# Tuning a minibinder against PtsN

The target is the PTS IIA-like nitrogen-regulatory protein PtsN, from unclassified Gammaproteobacteria.

Target sequence: MQLEDILSPERCHCQVNWSSKRRILTNISEIVGDQFSSIEPEPIYDSLMAREQLGSTGLGKGIAIPHCRVASCTRIIGSLITLAEPVDYDAIDGRPVDILFVLIVPEQKSDNHIRTLAKLAELFNDNDLCFTLRQTRSNEDLYNIAITY

Starting minibinder: MVELTEDQKFQIMVGLRLYASIDGDLDDETIDELYEQVAEELADEWEYIESSVDRMLRIKEIVEDYEEEEEENQ

Predicted complex (target, then binder):
Amino acid sequence: MQLEDILSPERCHCQVNWSSKRRILTNISEIVGDQFSSIEPEPIYDSLMAREQLGSTGLGKGIAIPHCRVASCTRIIGSLITLAEPVDYDAIDGRPVDILFVLIVPEQKSDNHIRTLAKLAELFNDNDLCFTLRQTRSNEDLYNIAITY
Amino acid sequence: MVELTEDQKFQIMVGLRLYASIDGDLDDETIDELYEQVAEELADEWEYIESSVDRMLRIKEIVEDYEEEEEENQ
Repeated sequence: MQLEDILSPERCHCQVNWSSKRRILTNISEIVGDQFSSIEPEPIYDSLMAREQLGSTGLGKGIAIPHCRVASCTRIIGSLITLAEPVDYDAIDGRPVDILFVLIVPEQKSDNHIRTLAKLAELFNDNDLCFTLRQTRSNEDLYNIAITY
Repeated sequence: MVELTEDQKFQIMVGLRLYASIDGDLDDETIDELYEQVAEELADEWEYIESSVDRMLRIKEIVEDYEEEEEENQ
């Protein structure tokens, strides 16, 4: 399973000027809700923020992986975002975040997720790739770099 | 016992948070406790794990064992 199974060019946004956790999650929720008529933005935002309140999804090294389960979701939906300015996200290492990979997940669990999660972990542990993502200035290029990894 | 590098520690944290968060409603305290156990076990096995998929499967197994023990102790 590849990242292209969960991403689309329309859900990849580079160098955006979203300046707070709330704005980031609001904008992502609207992006996803606009693409899927069966999924409303409000439940996405509420679920993403509720998960953040259990503990920040900022993992360190400027990376966050916001995620939530949504009842209307039938397969994993991913979104890859880079920020023009790093944002305070209460990450584990105290550093601001400038790369986010958002995962919206069906409530039914599936072992199909293991290969996707392993690939995502590889991607974020590759410092050269993360540097390339940060330098990317085209949404289409951001998408293509991620899915060919 | 083999000491983990900073990159290896980050790999474990990413893997654990991805798996635990996607499959569970685990809070930070629980994830922190699981991190210590996962890191200890993976440190002993690091040279024998050939792929990221195998590492994630190992994390899955450790988390599932933790959840099973929680149910038995109720």

All structures and binding effects described here are computed, not measured.

## Round 1: Positions 24 and 28

Mutating the binder's glycine 24 to glutamate and aspartate 28 to asparagine gives a predicted gain, and this becomes the baseline. Both positions previously only grazed the target. Glu24, in helix 1, now forms a salt bridge with target Lys109. Asn28, in helix 2, hydrogen-bonds to target Arg51 and the Ser56 backbone. Either could account for the gain.

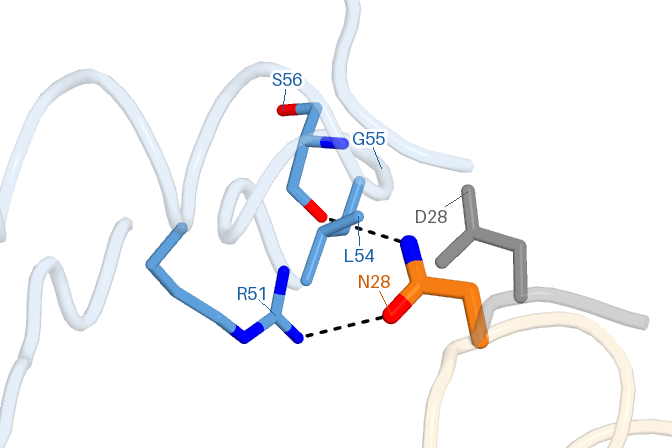
Aspartate 28 to asparagine near target Arg51, Gly55 and Ser56, with the old side chain gray, the new one orange and the target blue. In every panel, a dashed line is a polar contact in that particular model; only those that persist from model to model count as bonds in the text.

## Round 2: Positions 10 and 21

Phenylalanine 10 to aspartate with serine 21 to asparagine scores far below the baseline, which stays. No reliable binding geometry emerges. In the baseline, Phe10 rests against target Gly60, Lys61 and Asn125, while Ser21 hydrogen-bonds to target Arg51 and His67. Disturbing either helix 1 contact could be responsible.

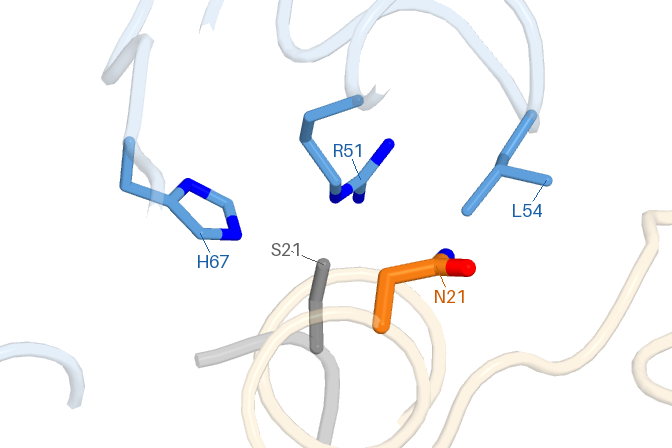
Serine 21 to asparagine, with target Arg51, Leu54 and His67.

## Round 3: Positions 21 and 22

Serine 21 to histidine plus isoleucine 22 to tryptophan is computed to be strongly unfavorable, and both are dropped. His21 keeps the hydrogen bond to target Arg51 but not His67, and Trp22 spreads toward target Val105, His113 and Leu117. The binder shifts, and its Asp7 and Phe10 lose contact with target Lys61. The added bulk may unseat helix 1.

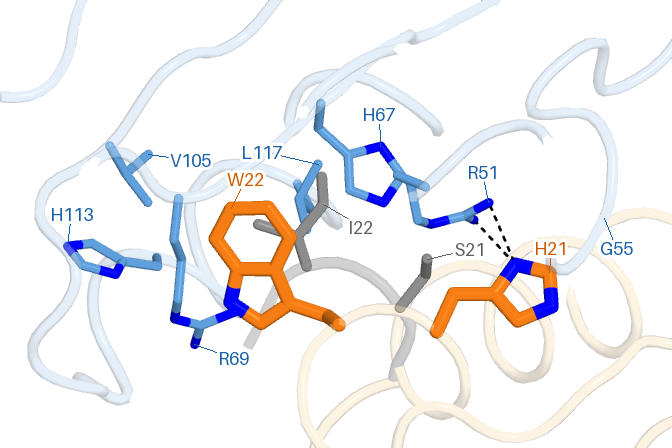
Isoleucine 22 to tryptophan and serine 21 to histidine, with target Arg51, His67, Arg69 and Leu117.

## Round 4: Positions 18 and 21

With leucine 18 to phenylalanine and serine 21 to asparagine, the design is predicted to bind much more weakly, so the baseline holds. Leu18 sat among the target's nonpolar Ile65, Leu120, Ala121 and Phe124. The ring lies instead against target Leu103, His113 and Leu117, suggesting a poor fit in the original pocket. Asn21 also gives up serine's hydrogen bond to target His67, so the blame may be shared.

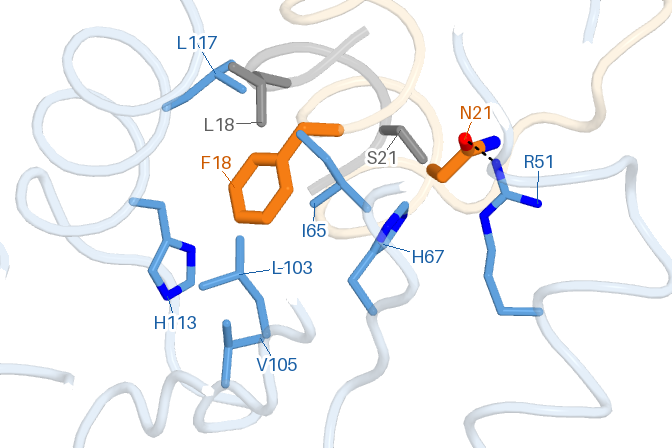
Leucine 18 to phenylalanine and serine 21 to asparagine, with target Arg51, Ile65, His67 and Leu117.

## Round 5: Positions 10 and 24

Phenylalanine 10 to glutamine and glutamate 24 to tyrosine bring a large predicted loss and are discarded. Gln10 trades the ring's packing for a hydrogen bond to the backbone of target Leu59. Uncharged Tyr24 cannot keep the salt bridge to target Lys109, and the one from binder Asp7 to target Lys61 goes too.

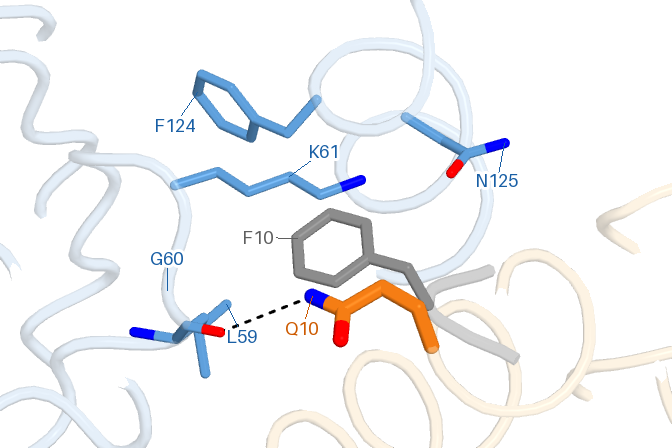
Phenylalanine 10 to glutamine, with target Leu59, Gly60 and Lys61.

## Round 6: Positions 10 and 56

Pairing phenylalanine 10 to aspartate with methionine 56 to valine is predicted to be very harmful, and the baseline stands. Asp10 finds no lasting partner, and the binder shifts. In helix 3, Met56 covered target Ile114, Leu117 and Ala118, but the shorter valine misses Leu117. Both helices thus give up nonpolar contact.

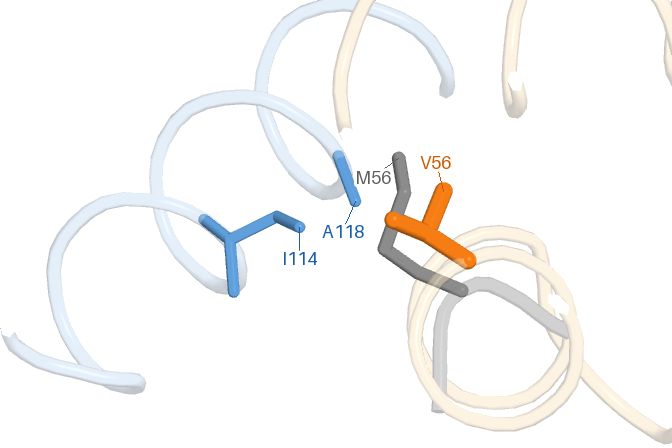
Methionine 56 to valine near target Ile114 and Ala118, with the old binder laid onto the new pose.

## Round 7: Position 57

Leucine 57 to lysine scores above the baseline and is carried forward. This helix 3 leucine lay against target Ile114, which the lysine only brushes. The contacts do not explain the gain, though a charged side chain may suit a partly exposed position.

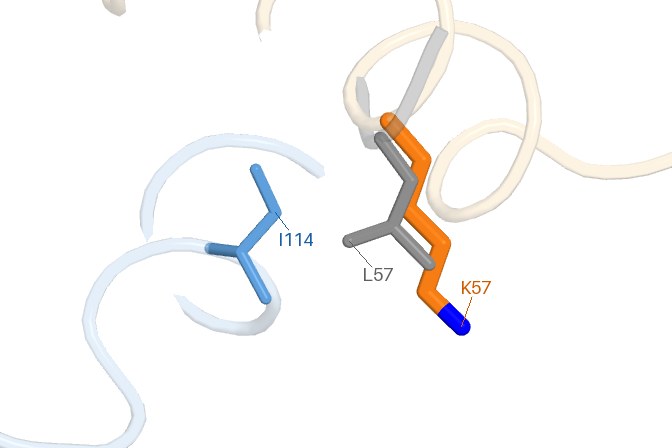
Leucine 57 to lysine beside target Ile114.

## Round 8: Positions 17 and 24

Arginine 17 to leucine together with glutamate 24 to arginine is computed to be highly unfavorable, and neither is kept. Leu17, in helix 1, retains contact with target Leu59 and exchanges Ile92 for Thr57 and His67. Glu24 only skims target Lys109 in the current baseline, but Arg24 puts a like charge beside it. Repulsion is a plausible cause, though untested alone.

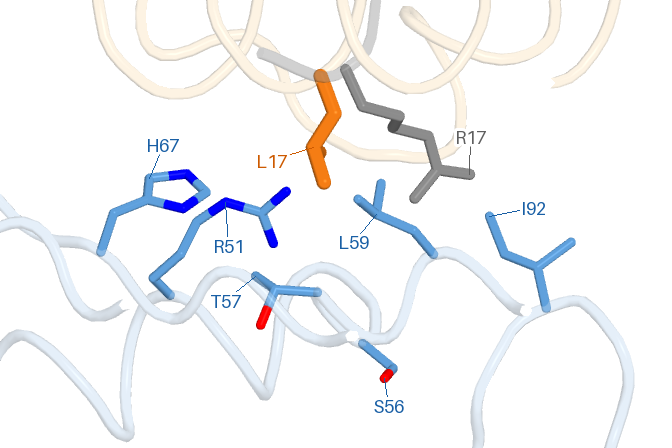
Arginine 17 to leucine, with target Thr57, Leu59, His67 and Ile92.

## Round 9: Positions 23 and 52

Aspartate 23 to threonine with serine 52 to phenylalanine scores far below the baseline and is set aside. The model cannot place the binder with confidence. Asp23 had hydrogen-bonded to target His113 and, through its backbone, Arg69. Ser52, in helix 3, had nestled against target Ala118 and hydrogen-bonded to Glu122, where a ring may lack room.

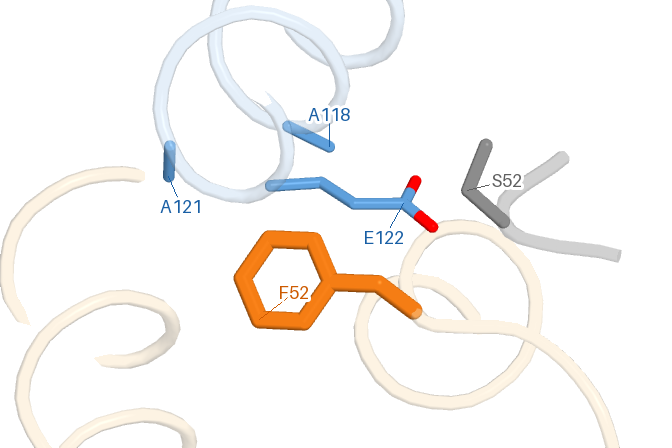
Serine 52 to phenylalanine, with target Ala118, Ala121 and Glu122.

## Round 10: Positions 17 and 56

Arginine 17 to glutamine and methionine 56 to phenylalanine produce a steep predicted loss, leaving the baseline in place. Gln17 gains a hydrogen bond to target Arg51 but leaves Ile92, and Phe56 loses target Ala118. Binder Val14 and Leu18 also part from target Phe124. A rigid ring may follow this surface less well than flexible methionine.

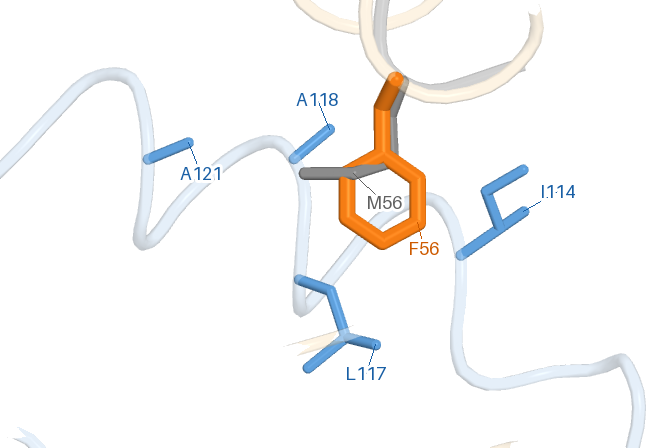
Methionine 56 to phenylalanine, with target Ile114, Leu117 and Ala118.

## Round 11: Position 10

Phenylalanine 10 to methionine is predicted to bind more weakly, so phenylalanine stays. Met10 still touches target Lys61 but no longer Gly60. Since this mutation comes alone, it suggests that being nonpolar is not enough here: a flat ring probably covers the glycine-containing loop better.

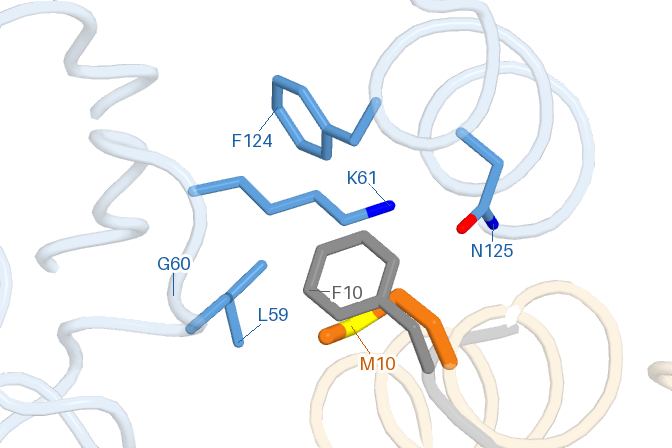
Phenylalanine 10 to methionine, with target Leu59, Gly60 and Lys61.

## Round 12: Position 22

Isoleucine 22 to histidine is predicted to be very harmful and is not adopted. Ile22 lay against target His67, Leu103 and Leu117. Histidine keeps the backbone hydrogen bond to target Arg69 and adds a bond to His113, but abandons that packing. The new polar contact apparently cannot make up for the lost hydrophobic fit.

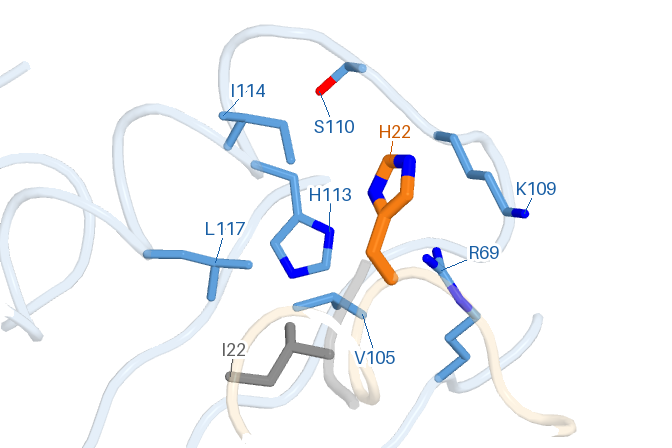
Isoleucine 22 to histidine, with target Arg69, His113 and Leu117.

## Round 13: Positions 10 and 56

Combining phenylalanine 10 to glutamine with methionine 56 to valine scores far below the baseline, which is retained. No dependable pose is found. As in round 6, the pair removes both the ring on target Gly60 and Lys61 and the long side chain reaching target Leu117.

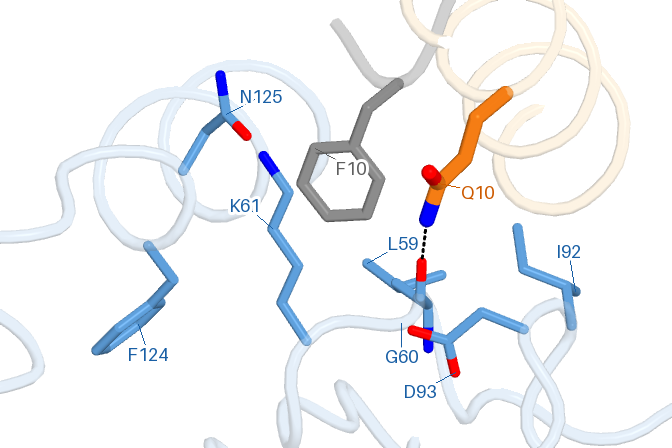
Phenylalanine 10 to glutamine, with target Gly60, Lys61 and Asn125.

## Round 14: Positions 23 and 65

Aspartate 23 to alanine plus aspartate 65 to glutamate is computed to be favorable and becomes the baseline. Ala23 gives up the hydrogen bond to target His113 and only lightly touches Arg69, Lys109 and Leu117. Binder position 65, in helix 3, has no persistent target contact either way. The contacts offer no clear reason, though both new residues generally favor helices more than aspartate does.

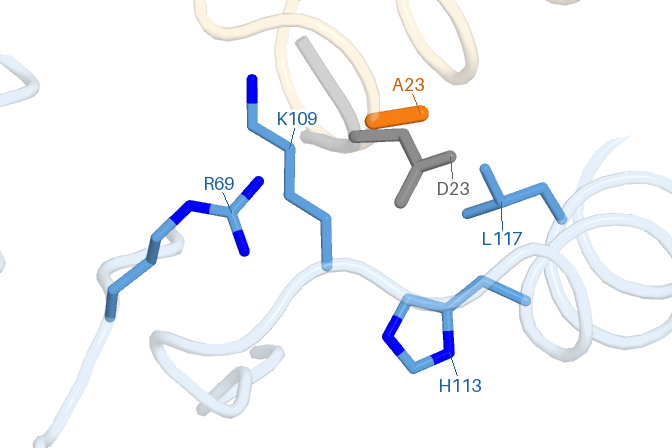
Aspartate 23 to alanine, with target Arg69, Lys109 and His113.

## Round 15: Positions 15 and 17

With glycine 15 to tyrosine and arginine 17 to phenylalanine, the design is predicted to bind more tightly, and both join the baseline. Tyr15 reaches target Ala121, where glycine had no stable contact. Phe17 lies on target Thr57, Leu59 and Ile65, whereas arginine touched Leu59 and Ile92. Broader nonpolar packing along helix 1 probably helps, but neither ring can take sole credit.

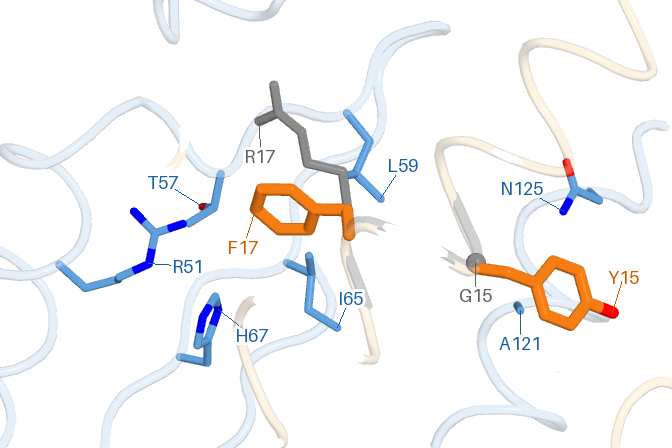
Arginine 17 to phenylalanine and glycine 15 to tyrosine, with target Thr57, Leu59, Ile65 and Ala121.

## Round 16: Positions 18 and 53

Leucine 18 to tyrosine with valine 53 to threonine gives a large predicted loss, and the baseline is unchanged. Tyr18 gains target Leu117 but loses Phe124, as does binder Val14. Position 53, in helix 3, hardly meets the target before or after. As in round 4, a ring may fit poorly at position 18, though neither round tests it alone.

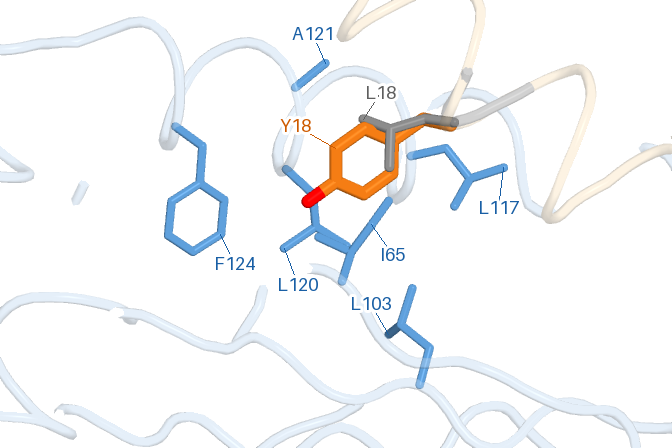
Leucine 18 to tyrosine, with target Ile65, Leu117, Leu120 and Phe124.

## What PtsN wants from a binder

The best design comes from round 15 and carries the mutations of rounds 1, 7, 14 and 15. It scores far above the start, with a confidently predicted interface.

Final minibinder: MVELTEDQKFQIMVYLFLYASIAEDLDNETIDELYEQVAEELADEWEYIESSVDRMKRIKEIVEEYEEEEEENQ

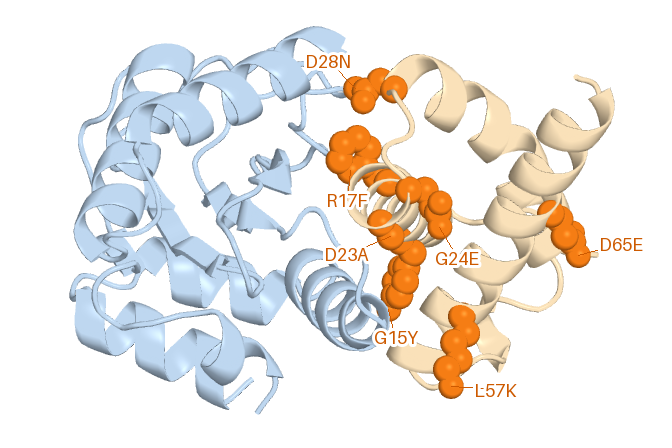
The whole final complex, with the target pale blue, the binder pale orange and side chains that differ from the start as orange spheres.

The predictions favor a nonpolar face on binder helix 1. Phe10 covers target Gly60 and Lys61, Val14 and Leu18 meet target Ala121 and Phe124, and Ile22 fits against target Ile65, His67 and Leu117. Rings at positions 15 and 17 are favored as a pair. From helix 3, flexible Met56 spans target Ile114, Leu117 and Ala118.

Around this core, the predictions favor matched polar partners. Binder Asp7, Glu24 and Asp25 pair with target Lys61, Lys109 and Arg69, respectively. Small Ser21 hydrogen-bonds to target Arg51 and His67, Asn28 to Arg51 and the neighboring loop, and Ser52 to Glu122. Lysine is preferred to leucine at binder position 57, and Ala23 with Glu65 to the original aspartates.

The clearest things to avoid are losing the ring at position 10 and putting histidine at 22, each a predicted loss on its own. Paired mutations also argue, less directly, against rings at 18, 22 or 52, larger residues at 21, a positive charge at 24, and valine or phenylalanine at 56.